The starting design is a 67-residue minibinder, modelled with a helix and two strands against its target, a predicted acyltransferase.

Target: MSVFKSKKGSTKIDSLIGQGTTVRGDISFSGGLRIDGTVIGRVSASDPKSGTLVISEKARIEGSVQCSHLIHNGEIIGPIEVAQYVELQTKARIKGDLSYKTLEMHAGAMIQGKLLHLSNGKQEEIDPASVATVEE

Starting binder: SERKLNRLFHAVLRQLAKENPGMEVSFLQLRRLPSPSPGYEEALLTVIYRKKNGEIKKKRFRLRAKQ

The two are predicted to dock like this:
Amino acid sequence: MSVFKSKKGSTKIDSLIGQGTTVRGDISFSGGLRIDGTVIGRVSASDPKSGTLVISEKARIEGSVQCSHLIHNGEIIGPIEVAQYVELQTKARIKGDLSYKTLEMHAGAMIQGKLLHLSNGKQEEIDPASVATVEE
Amino acid sequence: SERKLNRLFHAVLRQLAKENPGMEVSFLQLRRLPSPSPGYEEALLTVIYRKKNGEIKKKRFRLRAKQ
């Protein structure tokens, strides 16, 4: 497991909440935190510029999330504020508003809530053959 | 590849925002589709957004990228 891809590098995980664990309350962390279990409360990095949160497929967070880097493959219900980078993997579900600077969204992911993007200046040329609108 | 699909995803969102200044996205789903041909991958992007005038629109985009 890694925050930034185990095949291409490694991410330091300092803390782990295991799959069989439920936390009812708020978590303040530093460095890398991996959650495989359930948290009912707020999960926030003590230093918003450096905290990395990794949420695995079986994990569920009900409350809010605040961190610098989020690698998400589970379920989050509530507002999410990520200062730098969000990666939503194939099983990721978000129900709530997402604030982010950079978003990588993999096929399978779903967001139900407002997207609050911080950057809107760059334009990429779209190859018409790569995109088709589906009318319904 | 996931990176190529992600680039198309962002390009579509930027184009949609350019066409609809002041819009607010309220739903995104990227769903993988069966491969359209050898060496390619395809995904369906569903976007629900509110235009500046209050209208709610739902659009779907088929994104096709080389693997």

The binder's helix lies across target L103 to A107 and reaches V131. Its first strand pairs backbone to backbone with target residues between G108 and G113, and its third pairs with target S130, A132 and V134.

Every structure and binding outcome here comes from computation, and nothing was measured. Each variant mutates the parent, the best binder so far, and its mutations are dropped unless it becomes the new parent.

## Variant 1: N6R, Q29W, L30F

Binder N6 hydrogen-bonds to the backbone of target M105, Q29 touches target M110, and L30 rests against target M105 and A107. If all three are enlarged, predicted binding is far poorer.

R6 trades the hydrogen bond for a salt bridge with target E104, but sits near the target's positive K7. Both aromatics keep the old contacts. Repulsion or crowding could be responsible.

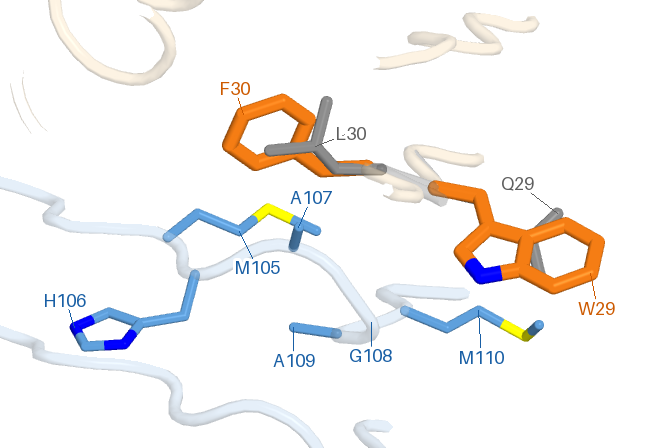
L30F and Q29W beside target M105 to M110, with old side chains gray, new ones orange and target residues blue. Dashes in these pictures mark polar contacts in a single prediction; the text follows the consensus of the predictions, so the two can differ.

## Variant 2: L30Q, R60M

Binder L30 covers target M105, while R60 forms a salt bridge with target E136. Under these mutations, the interface is expected to weaken.

Q30 hydrogen-bonds to target M105's backbone instead of packing against it. M60 gains contact with target V134 but loses the salt bridge. The new bond may not repay the lost hydrophobic contact.

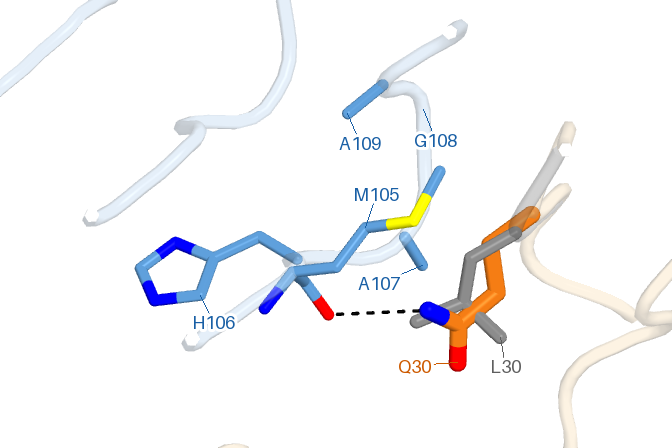
L30Q beside target M105 to A109.

## Variant 3: E2K, S26D, L44F

Binder E2 contacts target H106 and A107, S26 pairs with target G113, and L44, on the second strand, grazes target V134. In silico, these mutations should lower affinity.

D26 keeps the pairing and F44 settles against target V134, but K2 finds no lasting partner and binder R32 leaves target A107. A looser hold on that loop may explain the decline.

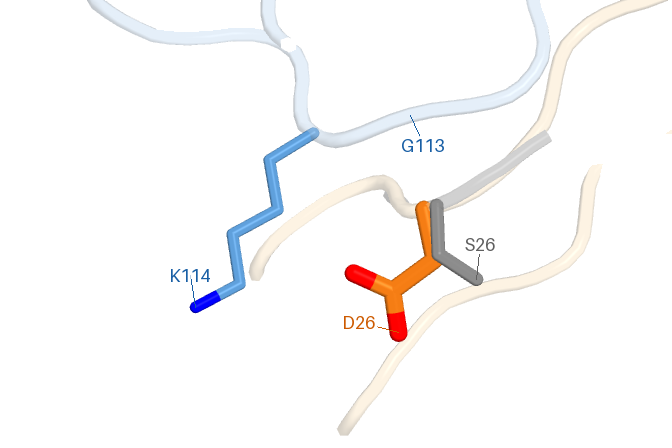
S26D beside target G113 and K114.

## Variant 4: F27L, Q29W, F61Y

Binder F27 spans target M110 and Q112, Q29 touches target M110, and F61 meets target V131. With these mutations, modelled binding is poorer.

W29 and Y61 keep their partners, while L27 reaches only target Q112. Losing the ring's cover over target M110 is a plausible cost.

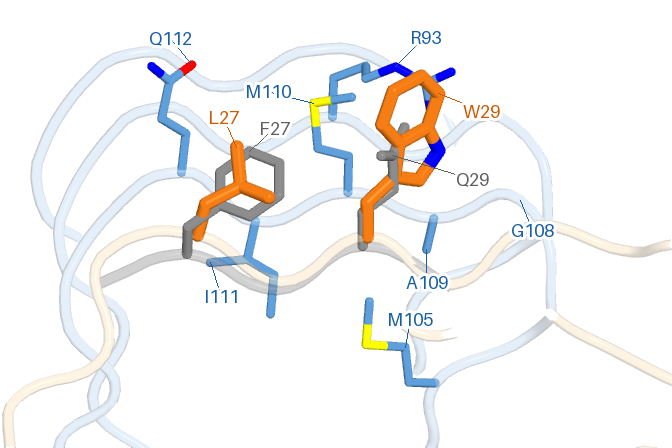
F27L and Q29W with target residues including R93, M110 and Q112.

## Variant 5: R3D, V25Q, L44H

Binder R3 sits near the target's like-charged K8, V25 skims target G113 to L115, and L44 brushes target V134. Under these mutations, the computed interface becomes weaker.

Q25 adds hydrogen bonds to the backbones of target G113 and L115, while D3 and H44 make no lasting contact. Binder E2 and L8 lose their packing against target H106 and S130, which may outweigh the new bonds.

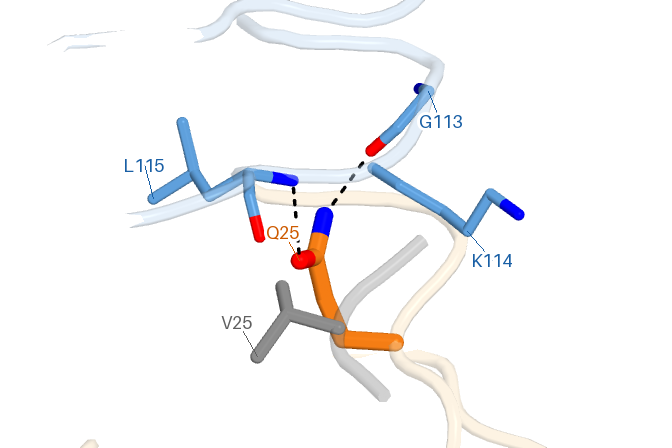
V25Q beside target G113, K114 and L115.

## Variant 6: E2R, F9M, L44E

Binder E2 meets target H106 and A107, F9 lies against target L103 and M105, and L44 grazes target V134. In silico, this combination should raise affinity greatly, and it becomes the parent.

R2 hydrogen-bonds to target H106, and both M9 and binder N6 pack against target M105. E44 has no firm partner, and binder R60 loses its salt bridge. The new bond and a flexible methionine may seat the helix better, though no mutation is tested alone.

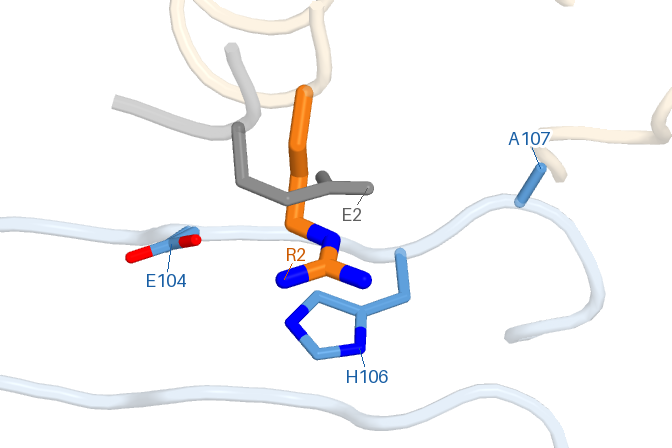
E2R beside target E104, H106 and A107.

## Variant 7: N6K, L30E

Binder N6 and L30 both lean on target M105, and N6 also bonds to its backbone. If both become charged, binding is expected to be far poorer.

The binder cannot be placed reliably, so its new contacts are unknown. Burying glutamate against target M105 and A107 would probably be costly, and lysine may not reproduce asparagine's hydrogen bond.

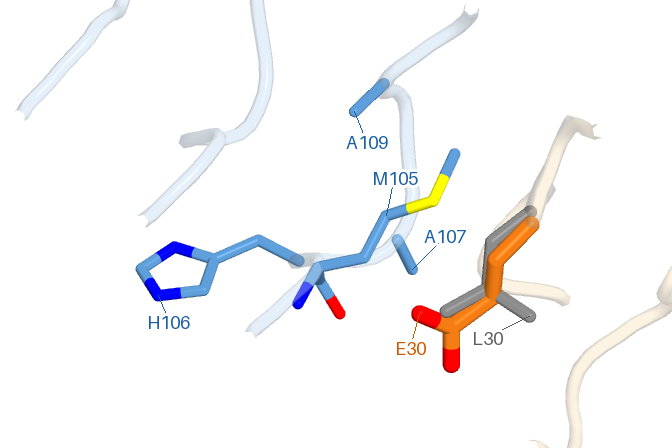
L30E, laid onto the parent's pose, beside target M105, H106, A107 and A109.

## Variant 8: K4E, S26T

Binder K4, on the helix, has no regular target contact, and S26 pairs with target G113. Under these mutations, the predicted interface becomes stronger, making this the new parent.

The contacts are unchanged and do not explain the gain. Threonine's preference for strands or the binder's reduced positive charge might help.

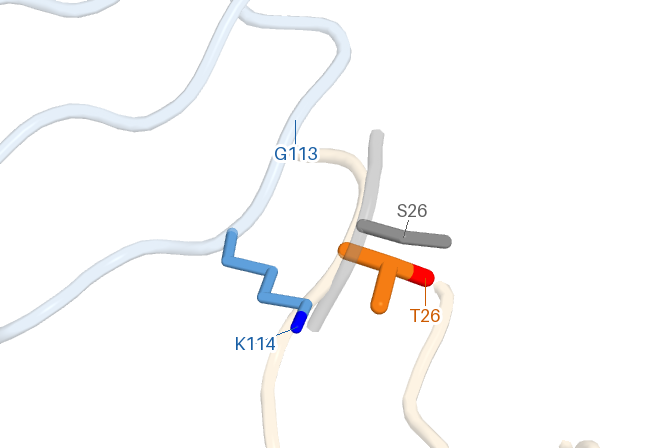
S26T beside target G113 and K114.

## Variant 9: Q15F, V25W, F27L

In this parent, Q15 has no steady target partner, V25 packs and pairs with target L115, and F27 covers target M110 and Q112. In silico, these mutations should lower affinity sharply.

F15 stays unengaged and L27 keeps both partners, but W25 loses the backbone bond to target L115. Its bulk may disturb the strand pairing.

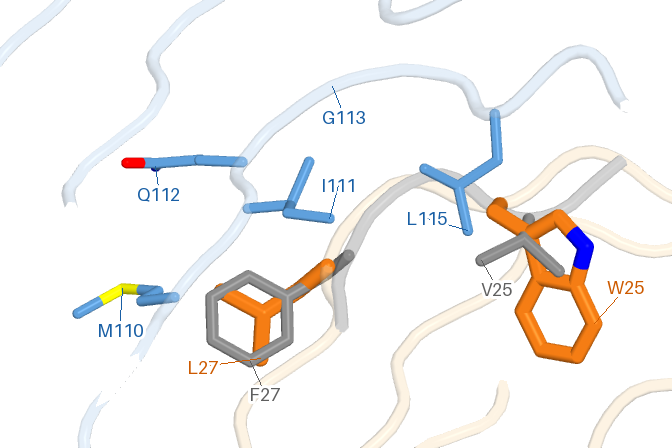
F27L and V25W beside target M110 to G113 and L115.

## Variant 10: R14D, R60K

Binder R14 leans on target K122, and R60 packs and pairs with target V134. If both are replaced, predicted binding is comparable.

D14 only brushes target K122 and Q123, and K60 retains just the backbone bond. Neither arginine side chain seems essential.

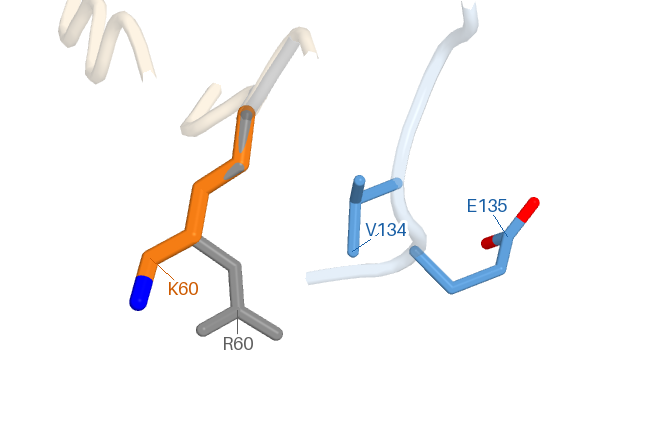
R60K beside target V134 and E135.

## Variant 11: Q15R, R60K, F61Y

Binder Q15 is unengaged, R60 pairs with target V134, and F61 rests on target V131 and T133. Under these mutations, the modelled interface is neither stronger nor weaker.

R15 just reaches target I126, K60 keeps the pairing, and Y61 keeps both contacts. Preserving the backbone bond and ring appears sufficient.

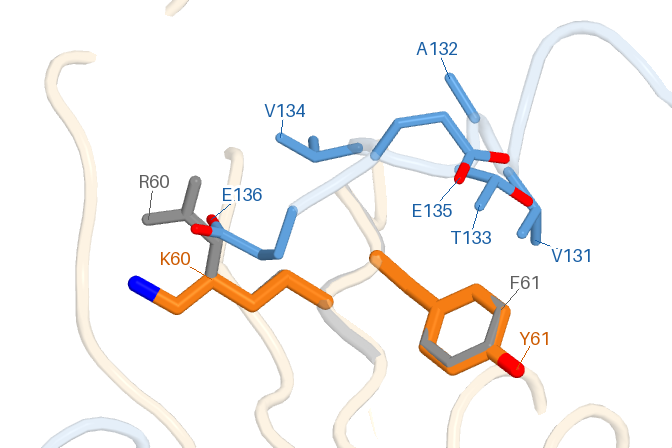
R60K and F61Y along target V131 to E136.

## Variant 12: L28A, L30V, R64E

Binder L28 nestles among target M105, I111 and L115. L30 meets target M105 and A107, and R64 pairs with target S130. In silico, these mutations should lower affinity greatly.

A28 keeps its backbone bond but loses its packing, V30 loses the backbone bond to target A109, and E64 stays paired. Emptying the hydrophobic patch probably costs more than the helix recovers through new contacts with target L103 and E104.

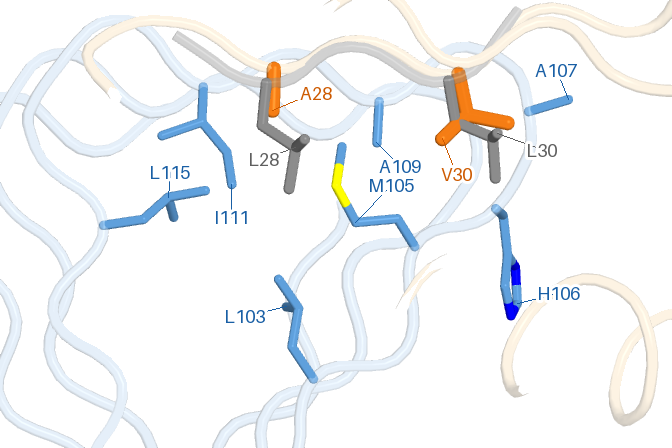
L30V and L28A with target residues including M105, A107, I111 and L115.

## Variant 13: M9L, K58A, R64S

Binder M9 touches target M105, K58 grazes target E136, and R64 pairs with target S130. With these mutations, binding is expected to be comparable.

L9 supplies similar hydrophobic packing, and A58 gives up only a marginal contact. S64 stays paired, presumably because that bond needs only the backbone.

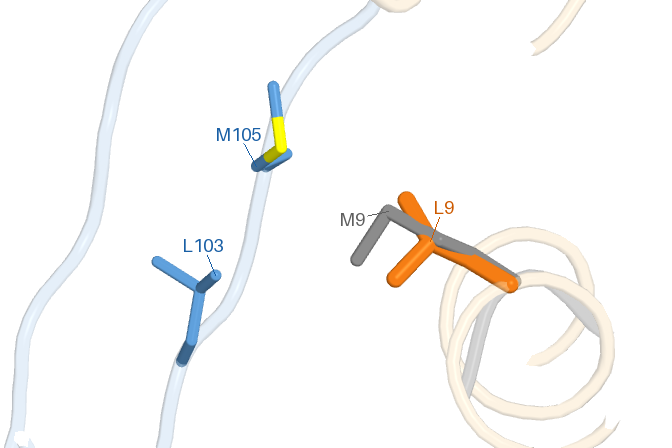
M9L beside target L103 and M105.

## Variant 14: R50E, F61Y

Binder R50, on the second strand, has no stable target contact, while F61 meets target V131 and T133. Under these mutations, the interface's computed strength stays about the same.

E50 remains unengaged, and Y61 holds target V131 alone, suggesting that the T133 contact is dispensable.

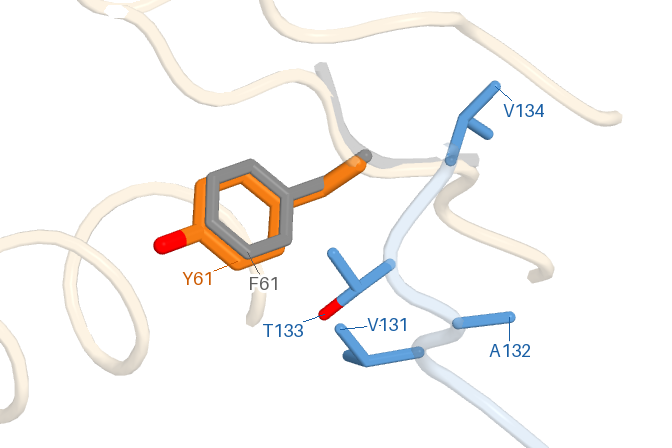
F61Y beside target V131 to V134.

## Variant 15: R31E, R32E

Binder R31 skims target A107 and G108, and R32 rests against target A107. In silico, reversing both charges should leave affinity about unchanged.

Both glutamates touch this loop only lightly. Their target neighbours are uncharged, which may explain the tolerance.

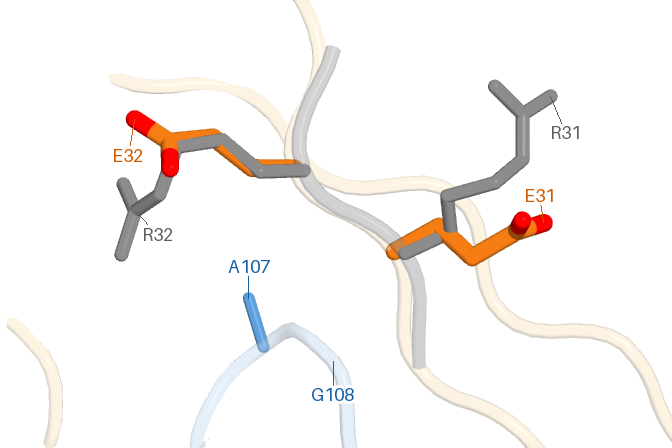
R31E and R32E beside target A107 and G108.

## Variant 16: L8G, T26V

Binder L8 lies against target S130 and V131, and T26 pairs with target G113. If both mutations are made, predicted binding is comparable.

V26 keeps the pairing. G8 only grazes target A132, and binder A11 and V12 lose their packing against target I126 and V131. Those contacts may matter little, or strand-favoring valine may compensate.

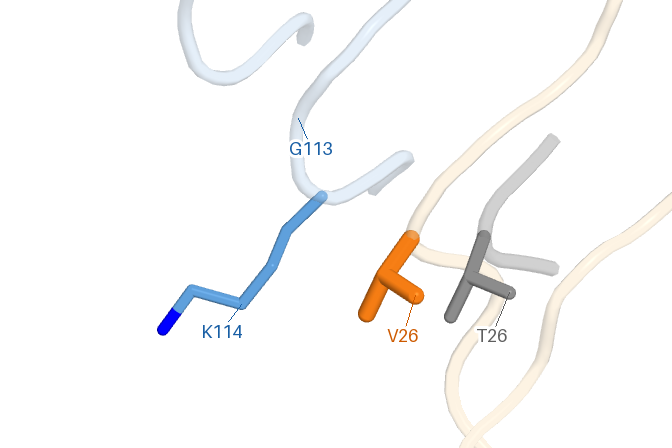
T26V beside target G113 and K114.

## Variant 17: V25F, F27V, E44A

Binder V25 pairs with target L115, F27 covers target M110 and Q112, and E44 brushes target V134. Under these mutations, the interface is predicted to weaken.

F25 still touches target L115 but loses the backbone bond, V27 makes only glancing contacts, and A44 has no steady partner. A poorer fit along the first strand is the likely cause.

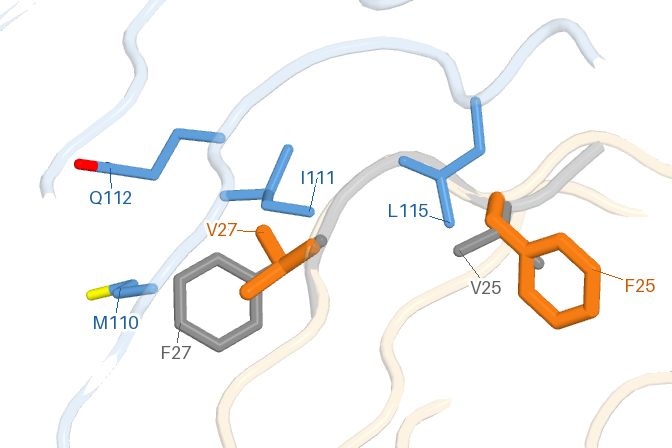
V25F and F27V beside target M110, I111, Q112 and L115.

## What this target wants

The best design is variant 8, which carries E2R, K4E, F9M, S26T and L44E and is predicted to bind far better than the start.

Final binder: SRRELNRLMHAVLRQLAKENPGMEVTFLQLRRLPSPSPGYEEAELTVIYRKKNGEIKKKRFRLRAKQ

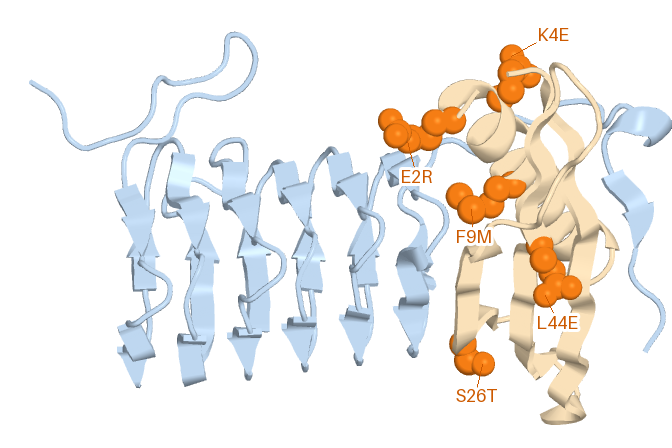
The final complex, with the target pale blue, the binder pale orange and side chains that differ from the start as orange spheres.

The predictions favor a first strand paired closely with target G108 to L115. That means a compact valine at binder position 25, threonine or valine at 26, phenylalanine at 27, and leucines at 28 and 30 around target M105. Every variant altering 25, 27, 28 or 30 fares worse, though always alongside other mutations.

On the helix, they favor R2 reaching target H106, N6 bonding to target M105's backbone, and methionine or leucine at 9. Binder E4 and E44 accompany the gains without a clear contact role. The third strand appears to rely on backbone bonds at 60, 62 and 64, and accepts phenylalanine or tyrosine at 61.

The changes to avoid, by these predictions, are long positive side chains at binder position 6, bulk at 25, smaller residues at 27 and 28, and polar or differently shaped replacements for L30.